The target is a peptidase inhibitor family I36 protein from Streptomyces.

Target sequence: MGSNEGCPTEKFGNDWYCFYQYDSYGGRRLQWNAAHTSKIYFSKYDFVNKTSSWVNGGGKTIYVYGRTRTGDDSSCTKHLWTESKHFKDDDNGYDNQADCFKTS

Starting minibinder: QINPFYQIEAEFENPNAKSPAQKELAKSYADFMLALAKHGVPIVIDQKADSLEGVIKLYRKPVAKIKSPEVKKAGEAFLKSLDAYRKALQ

Folding the sequences together gives this model.
Amino acid sequence: MGSNEGCPTEKFGNDWYCFYQYDSYGGRRLQWNAAHTSKIYFSKYDFVNKTSSWVNGGGKTIYVYGRTRTGDDSSCTKHLWTESKHFKDDDNGYDNQADCFKTS
Amino acid sequence: QINPFYQIEAEFENPNAKSPAQKELAKSYADFMLALAKHGVPIVIDQKADSLEGVIKLYRKPVAKIKSPEVKKAGEAFLKSLDAYRKALQ
């Protein structure tokens, strides 16, 4: 298993998910682990609208959501993208739109 | 282009570590990551540094913000071992 830009993958007996402020895995990295079948809100970590790349280092599918209404990032109901386990994306079309995520 | 921060971070998990300081660093990093996982604590880390001293500085603030005493203690032990590893390389 190769390096995933500092994201612990299936290490330490846990699934790991990492979200990065800039493309190419740059800037700040928000990382956590375990399955989160309920939505986790980036507002708790000053990370609303700050994801531009990510690594799914875990064994679950990630579902990422954003705002339905312009200027209202609290709802987090619009599905933006889905990422399969062990995939990463160094730049996507949803830069700076993510408000929350959950896992399968 | 390999980011210098990630090159340094890779030393925390080096499977071929042979020095006592690097072995202790690897153990304390694993303990810290396991503590984060056990308690469901996310961490936010700035990833711009090109030296061990810089990486230590970038980890200090996230560790200081951790509210769980068990996770914070593990993070502080990691920082102590990282500084010892830096000193061993001098």
């Amino acid at each position: 298993m190769g390096s995933n830009e500092g994201c612990p993958t299936e290490k330490f007996g846990n699934d790991w998910y990492c979200f990065y402020q800039y493309d190419s895995y740059g800037g700040r990295r928000l990382q956590w682990n375990a399955a989160h079948t309920s939505k986790i809100y980036f507002s708790k970590y000053d990370f609303v609208n700050k994801t531009s790349s990510w690594v799914n280092g875990g064994g679950k599918t990630i579902y990422v959501y954003g705002r339905t209404r312009t200027g209202d990032d609290s709802s987090c109901t619009k599905h933006l993208w889905t990422e399969s386990k062990h995939f990463k994306d160094d730049d996507n079309g949803y830069d700076n739109q993510a408000d929350c995520f959950k896992t399968s | 282009q390999i980011n210098p921060f990630y090159q340094i971070e890779a030393e925390f998990e080096n499977p071929n570590a042979k020095s006592p300081a690097q072995k202790e660093l690897a153990k304390s990093y694993a303990d810290f990551m396991l503590a984060l996982a056990k308690h469901g604590v996310p961490i936010v880390i700035d990833q711009k540094a090109d030296s061990l001293e810089g990486v230590i500085k970038l980890y200090r603030k996230p560790v200081a913000k951790i509210k769980s005493p068990e996770v914070k203690k593990a993070g502080e032990a990691f920082l102590k071992s990282l500084d010892a590893y830096r000193k061993a390389l001098q």

Every structure and every effect on binding described here was computed, and none was measured.

The first mutant changed binder Glu9 to Asp and was predicted to bind more weakly. Glu9, in the first helix, had formed a salt bridge with target Arg29. Asp keeps the charge but is one carbon shorter, so reach may matter, although the mutant could not be placed reliably on the target.

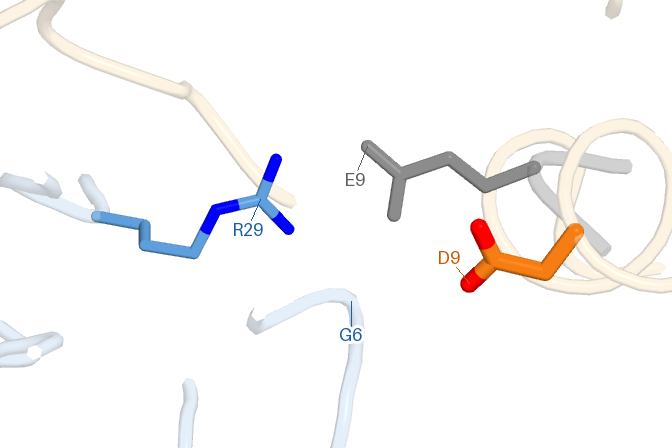
Glu9 to Asp, overlaid on the earlier pose near target Gly6 and Arg29, with the old side chain gray, the new one orange and target residues blue. Throughout, dashed lines are the polar contacts of just the one model drawn; a bond that most other predictions lack is treated as absent in the text.

Swapping Glu9 to Lys and Asp46 to His together was computed to be unfavorable. Lys9 gave up the salt bridge and only grazed target Cys7 and Thr9, while His46, on the binder's strand, settled against target Arg28. The lost charge pair is a plausible cause, though the swaps were not separated.

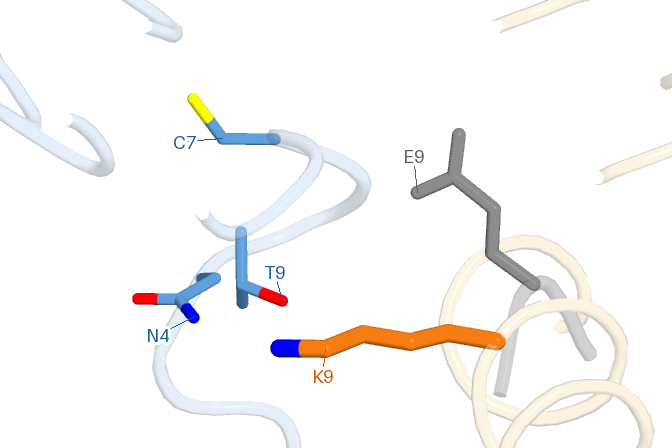
Glu9 to Lys, with target Asn4, Cys7 and Thr9.

Leu34 to Ala, in the binder's second helix, left predicted binding about the same. Leu34 had rested on target Phe12, and Ala made no lasting contact. Binder Tyr29, Ala30 and Met33 also lay against that ring, perhaps making the leucine dispensable. The starting design remained the incumbent.

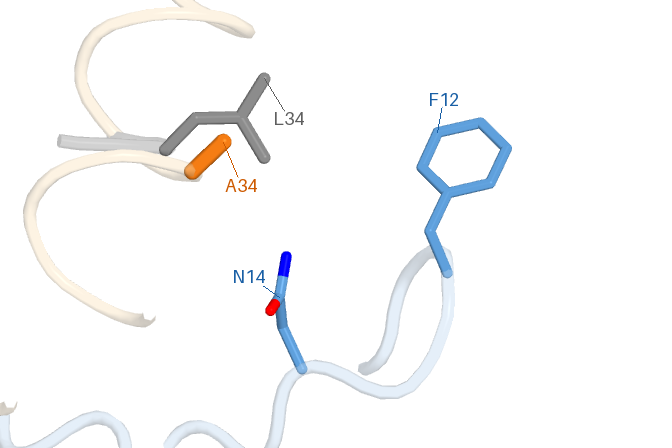
Leu34 to Ala, with target Phe12 and Asn14.

Changing binder Ile43 to Val was computed to be neutral and was not kept. Both residues lay against target Gln31 and hydrogen-bonded to it backbone to backbone, an interaction that needs no particular side chain.

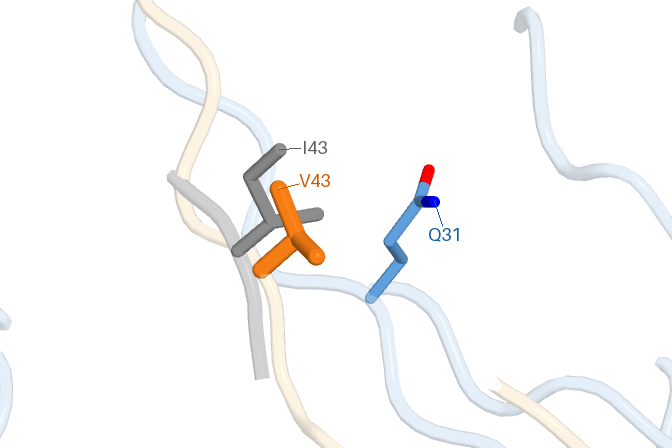
Ile43 to Val, with target Gln31.

A mutant combining Tyr6 to His with Tyr29 to Met was predicted to bind about as well as the incumbent, which stayed. Binder Tyr6 had touched target Glu5 and hydrogen-bonded to the backbone of Tyr25, while binder Tyr29 had leaned on target Phe12. Neither replacement held a contact, but the binder shifted, gaining a backbone hydrogen bond from its Val41 to target Asn33 that may have offset the losses.

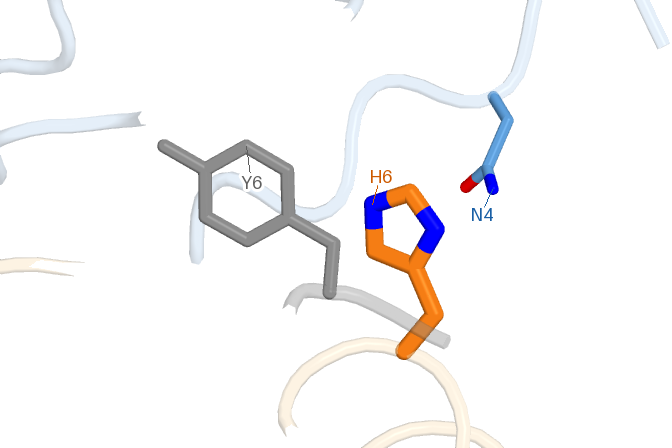
Tyr6 to His, with target Asn4.

With Glu9 to Arg, the binder was predicted to bind more weakly. Arg9 lay against target Gly6 instead of pairing with Arg29. Like Asp and Lys, it offered no substitute for the salt bridge, and its positive charge would be expected to repel that arginine.

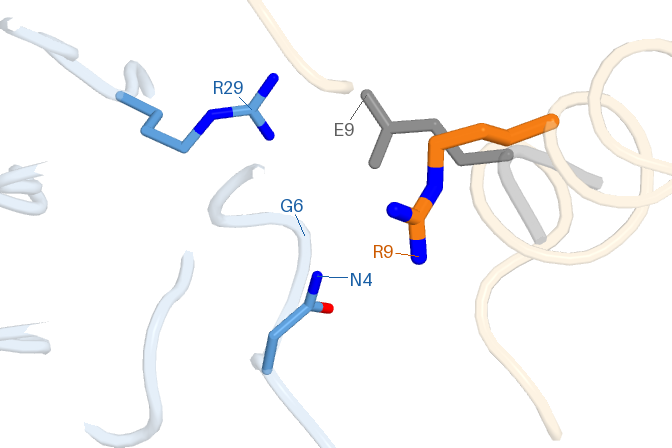
Glu9 to Arg, with target Asn4, Gly6 and Arg29.

Gln22 to His together with Val71 to Ala was computed to be favorable, and this mutant became the incumbent. Neither position, in the binder's second and fourth helices, had a persistent target contact before or after, and binder Gln47 lost its backbone pairing with target Gly27. The contacts do not explain the gain.

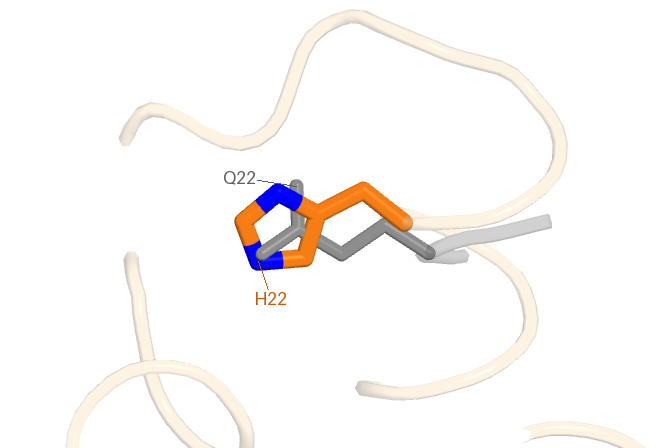
Gln22 to His, with no target residue close enough to draw.

The pair Phe5 to Tyr and Ala37 to Leu was computed to be unfavorable. Binder position 5 merely brushed target Arg29 either way. Ala37 had sat against target Trp16, and the larger Leu also reached Asp15 and Asn33. A bulky hydrophobic group may suit these polar neighbors poorly, but the Tyr could also have contributed.

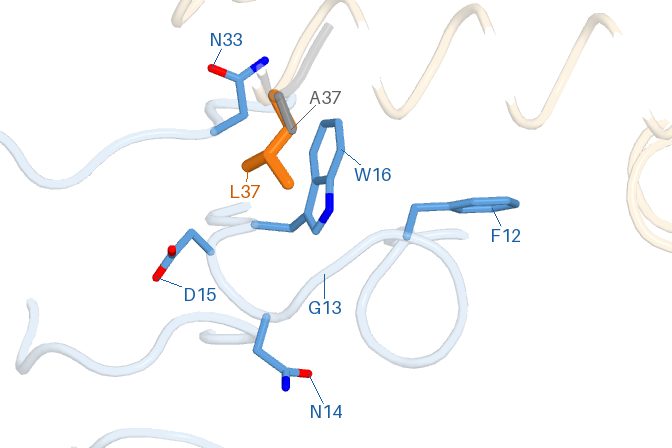
Ala37 to Leu, with target residues including Asp15, Trp16 and Asn33.

Trimming Leu58 to Ala in the binder's third helix gave a mutant predicted to bind more tightly, and it was carried forward. Neither side chain held on to the target. Elsewhere, binder Ile45 gained contact with target Arg29 and Gln47 recovered its backbone pairing with Gly27, while binder Tyr6 lost its hydrogen bond to Tyr25. The smaller residue may have let the strand seat better.

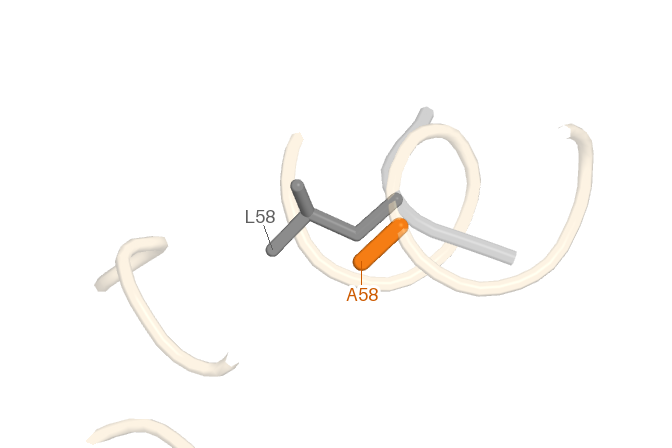
Leu58 to Ala, with no target residue near enough to show.

Tyr6 to His, now made alone, was computed to be favorable and gave a new incumbent. Binder Tyr6 had hydrogen-bonded to target Glu5 and touched Glu5 and Gly6. His6 hydrogen-bonded to the backbone of Asn4 and Glu5 and nestled against both, as well as Gly6 and Tyr25. Its compact polar ring seemed to suit this loop. The earlier, neutral mutant with His6 had also carried Met29 and lacked the swaps kept since, so the benefit may depend on context.

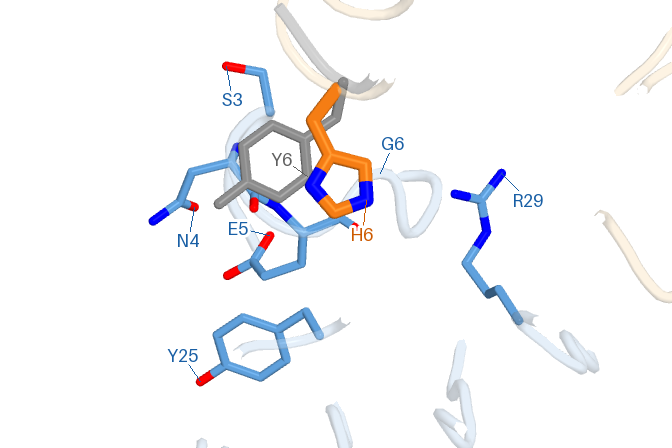
Tyr6 to His, with target residues including Asn4, Glu5, Gly6 and Tyr25.

Asp46 to Ser was predicted to weaken binding. Binder Asp46 had lain against target Arg28, whereas Ser only skimmed Arg28 and Gly27, and binder His6 lost its hold on Asn4. A negative side chain probably suits the nearby arginine, although no salt bridge was modelled there.

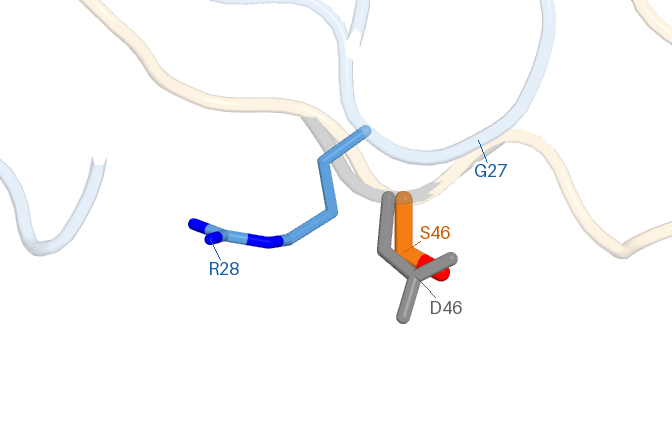
Asp46 to Ser, with target Gly27 and Arg28.

Glu9 to Asp combined with Ala30 to Leu was computed to be strongly unfavorable. The salt bridge to target Arg29 vanished, leaving Asp9 with only glancing contacts, while binder Leu30 touched target Phe12 as Ala had. Asp9 had already been unfavorable alone, and any added cost from Leu30 was not isolated.

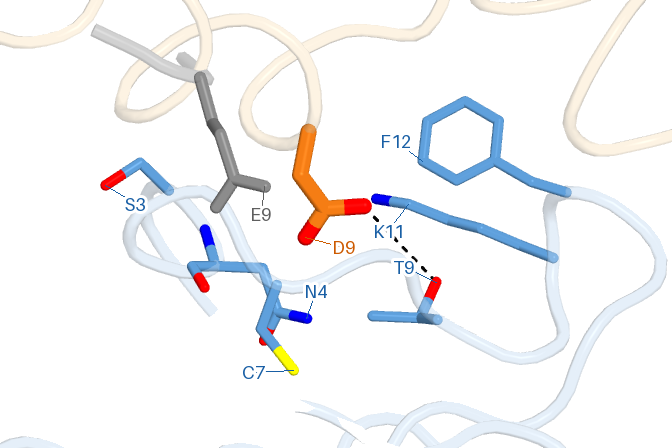
Glu9 to Asp, with target residues including Asn4, Thr9, Lys11 and Phe12.

The mutant carrying Glu9 to Lys and Leu34 to Ile was predicted to bind far more weakly. Binder Ile34 kept the contact with target Phe12, but Lys9 lay against Ser3, Gly6 and Cys7, and binder Glu13 lost touch with target Lys11. As with every replacement of Glu9, no bridge to Arg29 was seen, making that the likelier cause.

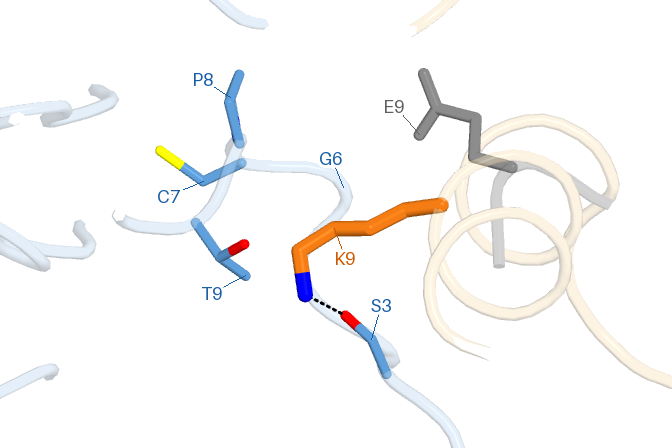
Glu9 to Lys, with target residues including Ser3, Gly6 and Cys7.

Glu13 to Asp with Ile43 to Met made little predicted difference, so the incumbent stayed. Binder Glu13 had touched target Lys11 and Phe12, with a backbone hydrogen bond to Lys11. Asp13 stayed on Phe12 and formed a salt bridge with Lys11. Met43 preserved the backbone pairing with target Gln31, as Val had.

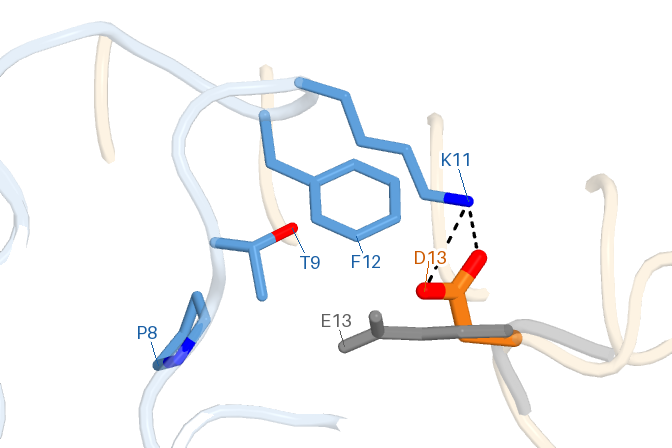
Glu13 to Asp, with target Pro8, Thr9, Lys11 and Phe12.

Changing Glu13 to Gln was computed to be unfavorable. Gln still touched target Phe12 but no longer engaged Lys11. Binder His6 also let go of Asn4, though that had happened in the neutral Asp13 mutant too. Because Gln is nearly the size of Glu but uncharged, the comparison suggests that negative charge mattered here more than length.

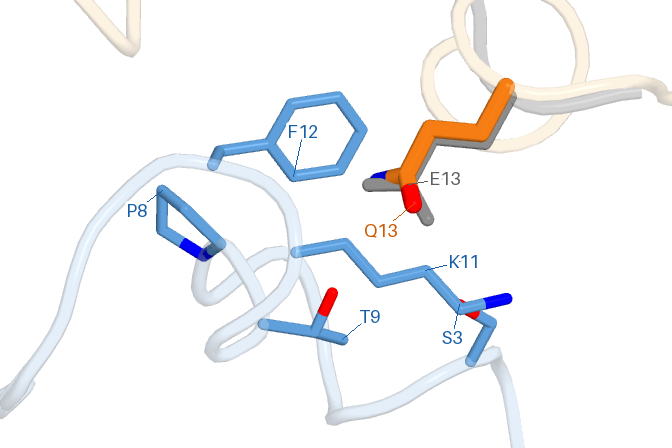
Glu13 to Gln, with target residues including Lys11 and Phe12.

Met33 to Glu yielded a mutant predicted to bind more weakly. Binder Met33 had nestled among target Pro8, Phe12 and Trp16. Glu kept Trp16 and gained a salt bridge with Lys11, but left Pro8 and Phe12, and binder Glu13 and Tyr29 also came off Phe12. A new charge pair apparently could not repay the lost hydrophobic packing.

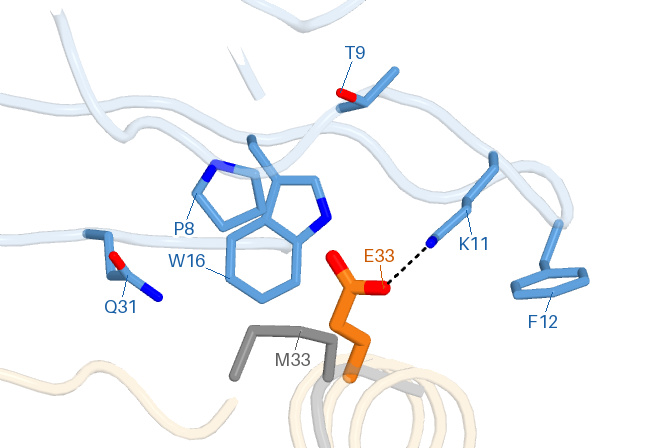
Met33 to Glu, with target residues including Pro8, Lys11, Phe12 and Trp16.

Ala37 to Ser paired with Ile45 to Glu was computed to be highly unfavorable. Binder Ala37 had touched target Asn33, and Ile45 had paired with the backbone of Arg29. No trustworthy arrangement emerged for the mutant, so its contacts offer no explanation. Glu favors strands less than Ile does, but neither swap was tested alone.

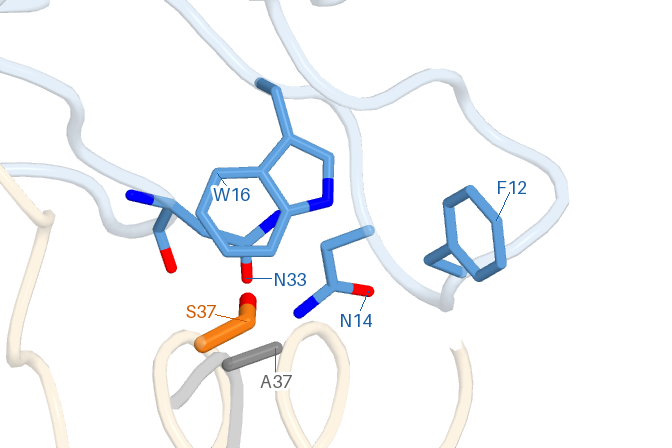
Ala37 to Ser, overlaid on the earlier pose near target Phe12, Asn14, Trp16 and Asn33.

Swapping His6 to Asn and Glu13 to Lys was predicted to make binding much weaker. Binder Asn6 hydrogen-bonded to the backbone of target Glu5 and Gly6 but lacked the ring's contacts with Asn4 and Tyr25. Lys13 left target Phe12 and scarcely reached Lys11, which now carried the same charge. Either swap could have contributed.

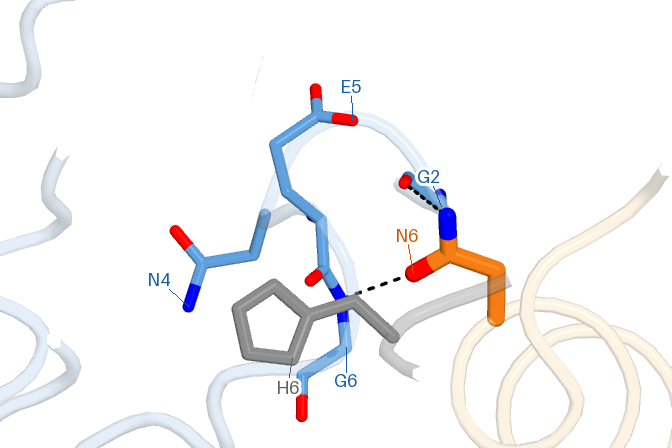
His6 to Asn, with target Gly2, Asn4, Glu5 and Gly6.

The best design overall carried Tyr6 to His, Gln22 to His, Leu58 to Ala and Val71 to Ala, and was predicted to bind far more tightly than the starting minibinder.

Final sequence: QINPFHQIEAEFENPNAKSPAHKELAKSYADFMLALAKHGVPIVIDQKADSLEGVIKAYRKPVAKIKSPEAKKAGEAFLKSLDAYRKALQ

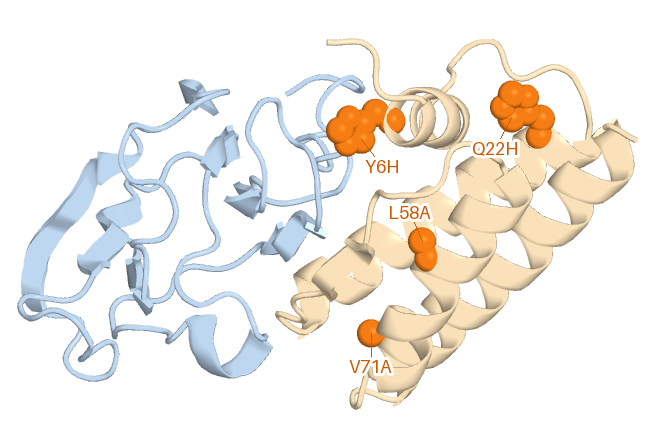
The whole final complex, with the target pale blue, the binder pale orange and side chains that differ from the start as orange spheres.

For this target, the predictions favor a binder whose first helix offers Glu9 to target Arg29, an acidic residue at position 13 beside target Lys11, and His6 against the loop from Asn4 to Gly6. On the second helix, they favor hydrophobic Met33 among target Pro8, Phe12 and Trp16, with more latitude at position 34. Keeping Ala at 30 and 37 is a tentative preference, since their replacements were only tried in pairs.

The modelled interface also rests on binder Ile43, Ile45 and Gln47 pairing with the backbone of target Gln31, Arg29 and Gly27. Position 43 tolerated other hydrophobic side chains, while Asp was preferred to Ser at 46, beside target Arg28. Away from the interface, the predictions favor Ala58 and the combination of His22 and Ala71. They argue against shortening Glu9 or reversing its charge, removing the negative charge at 13 or 46, and putting an acidic side chain at 33.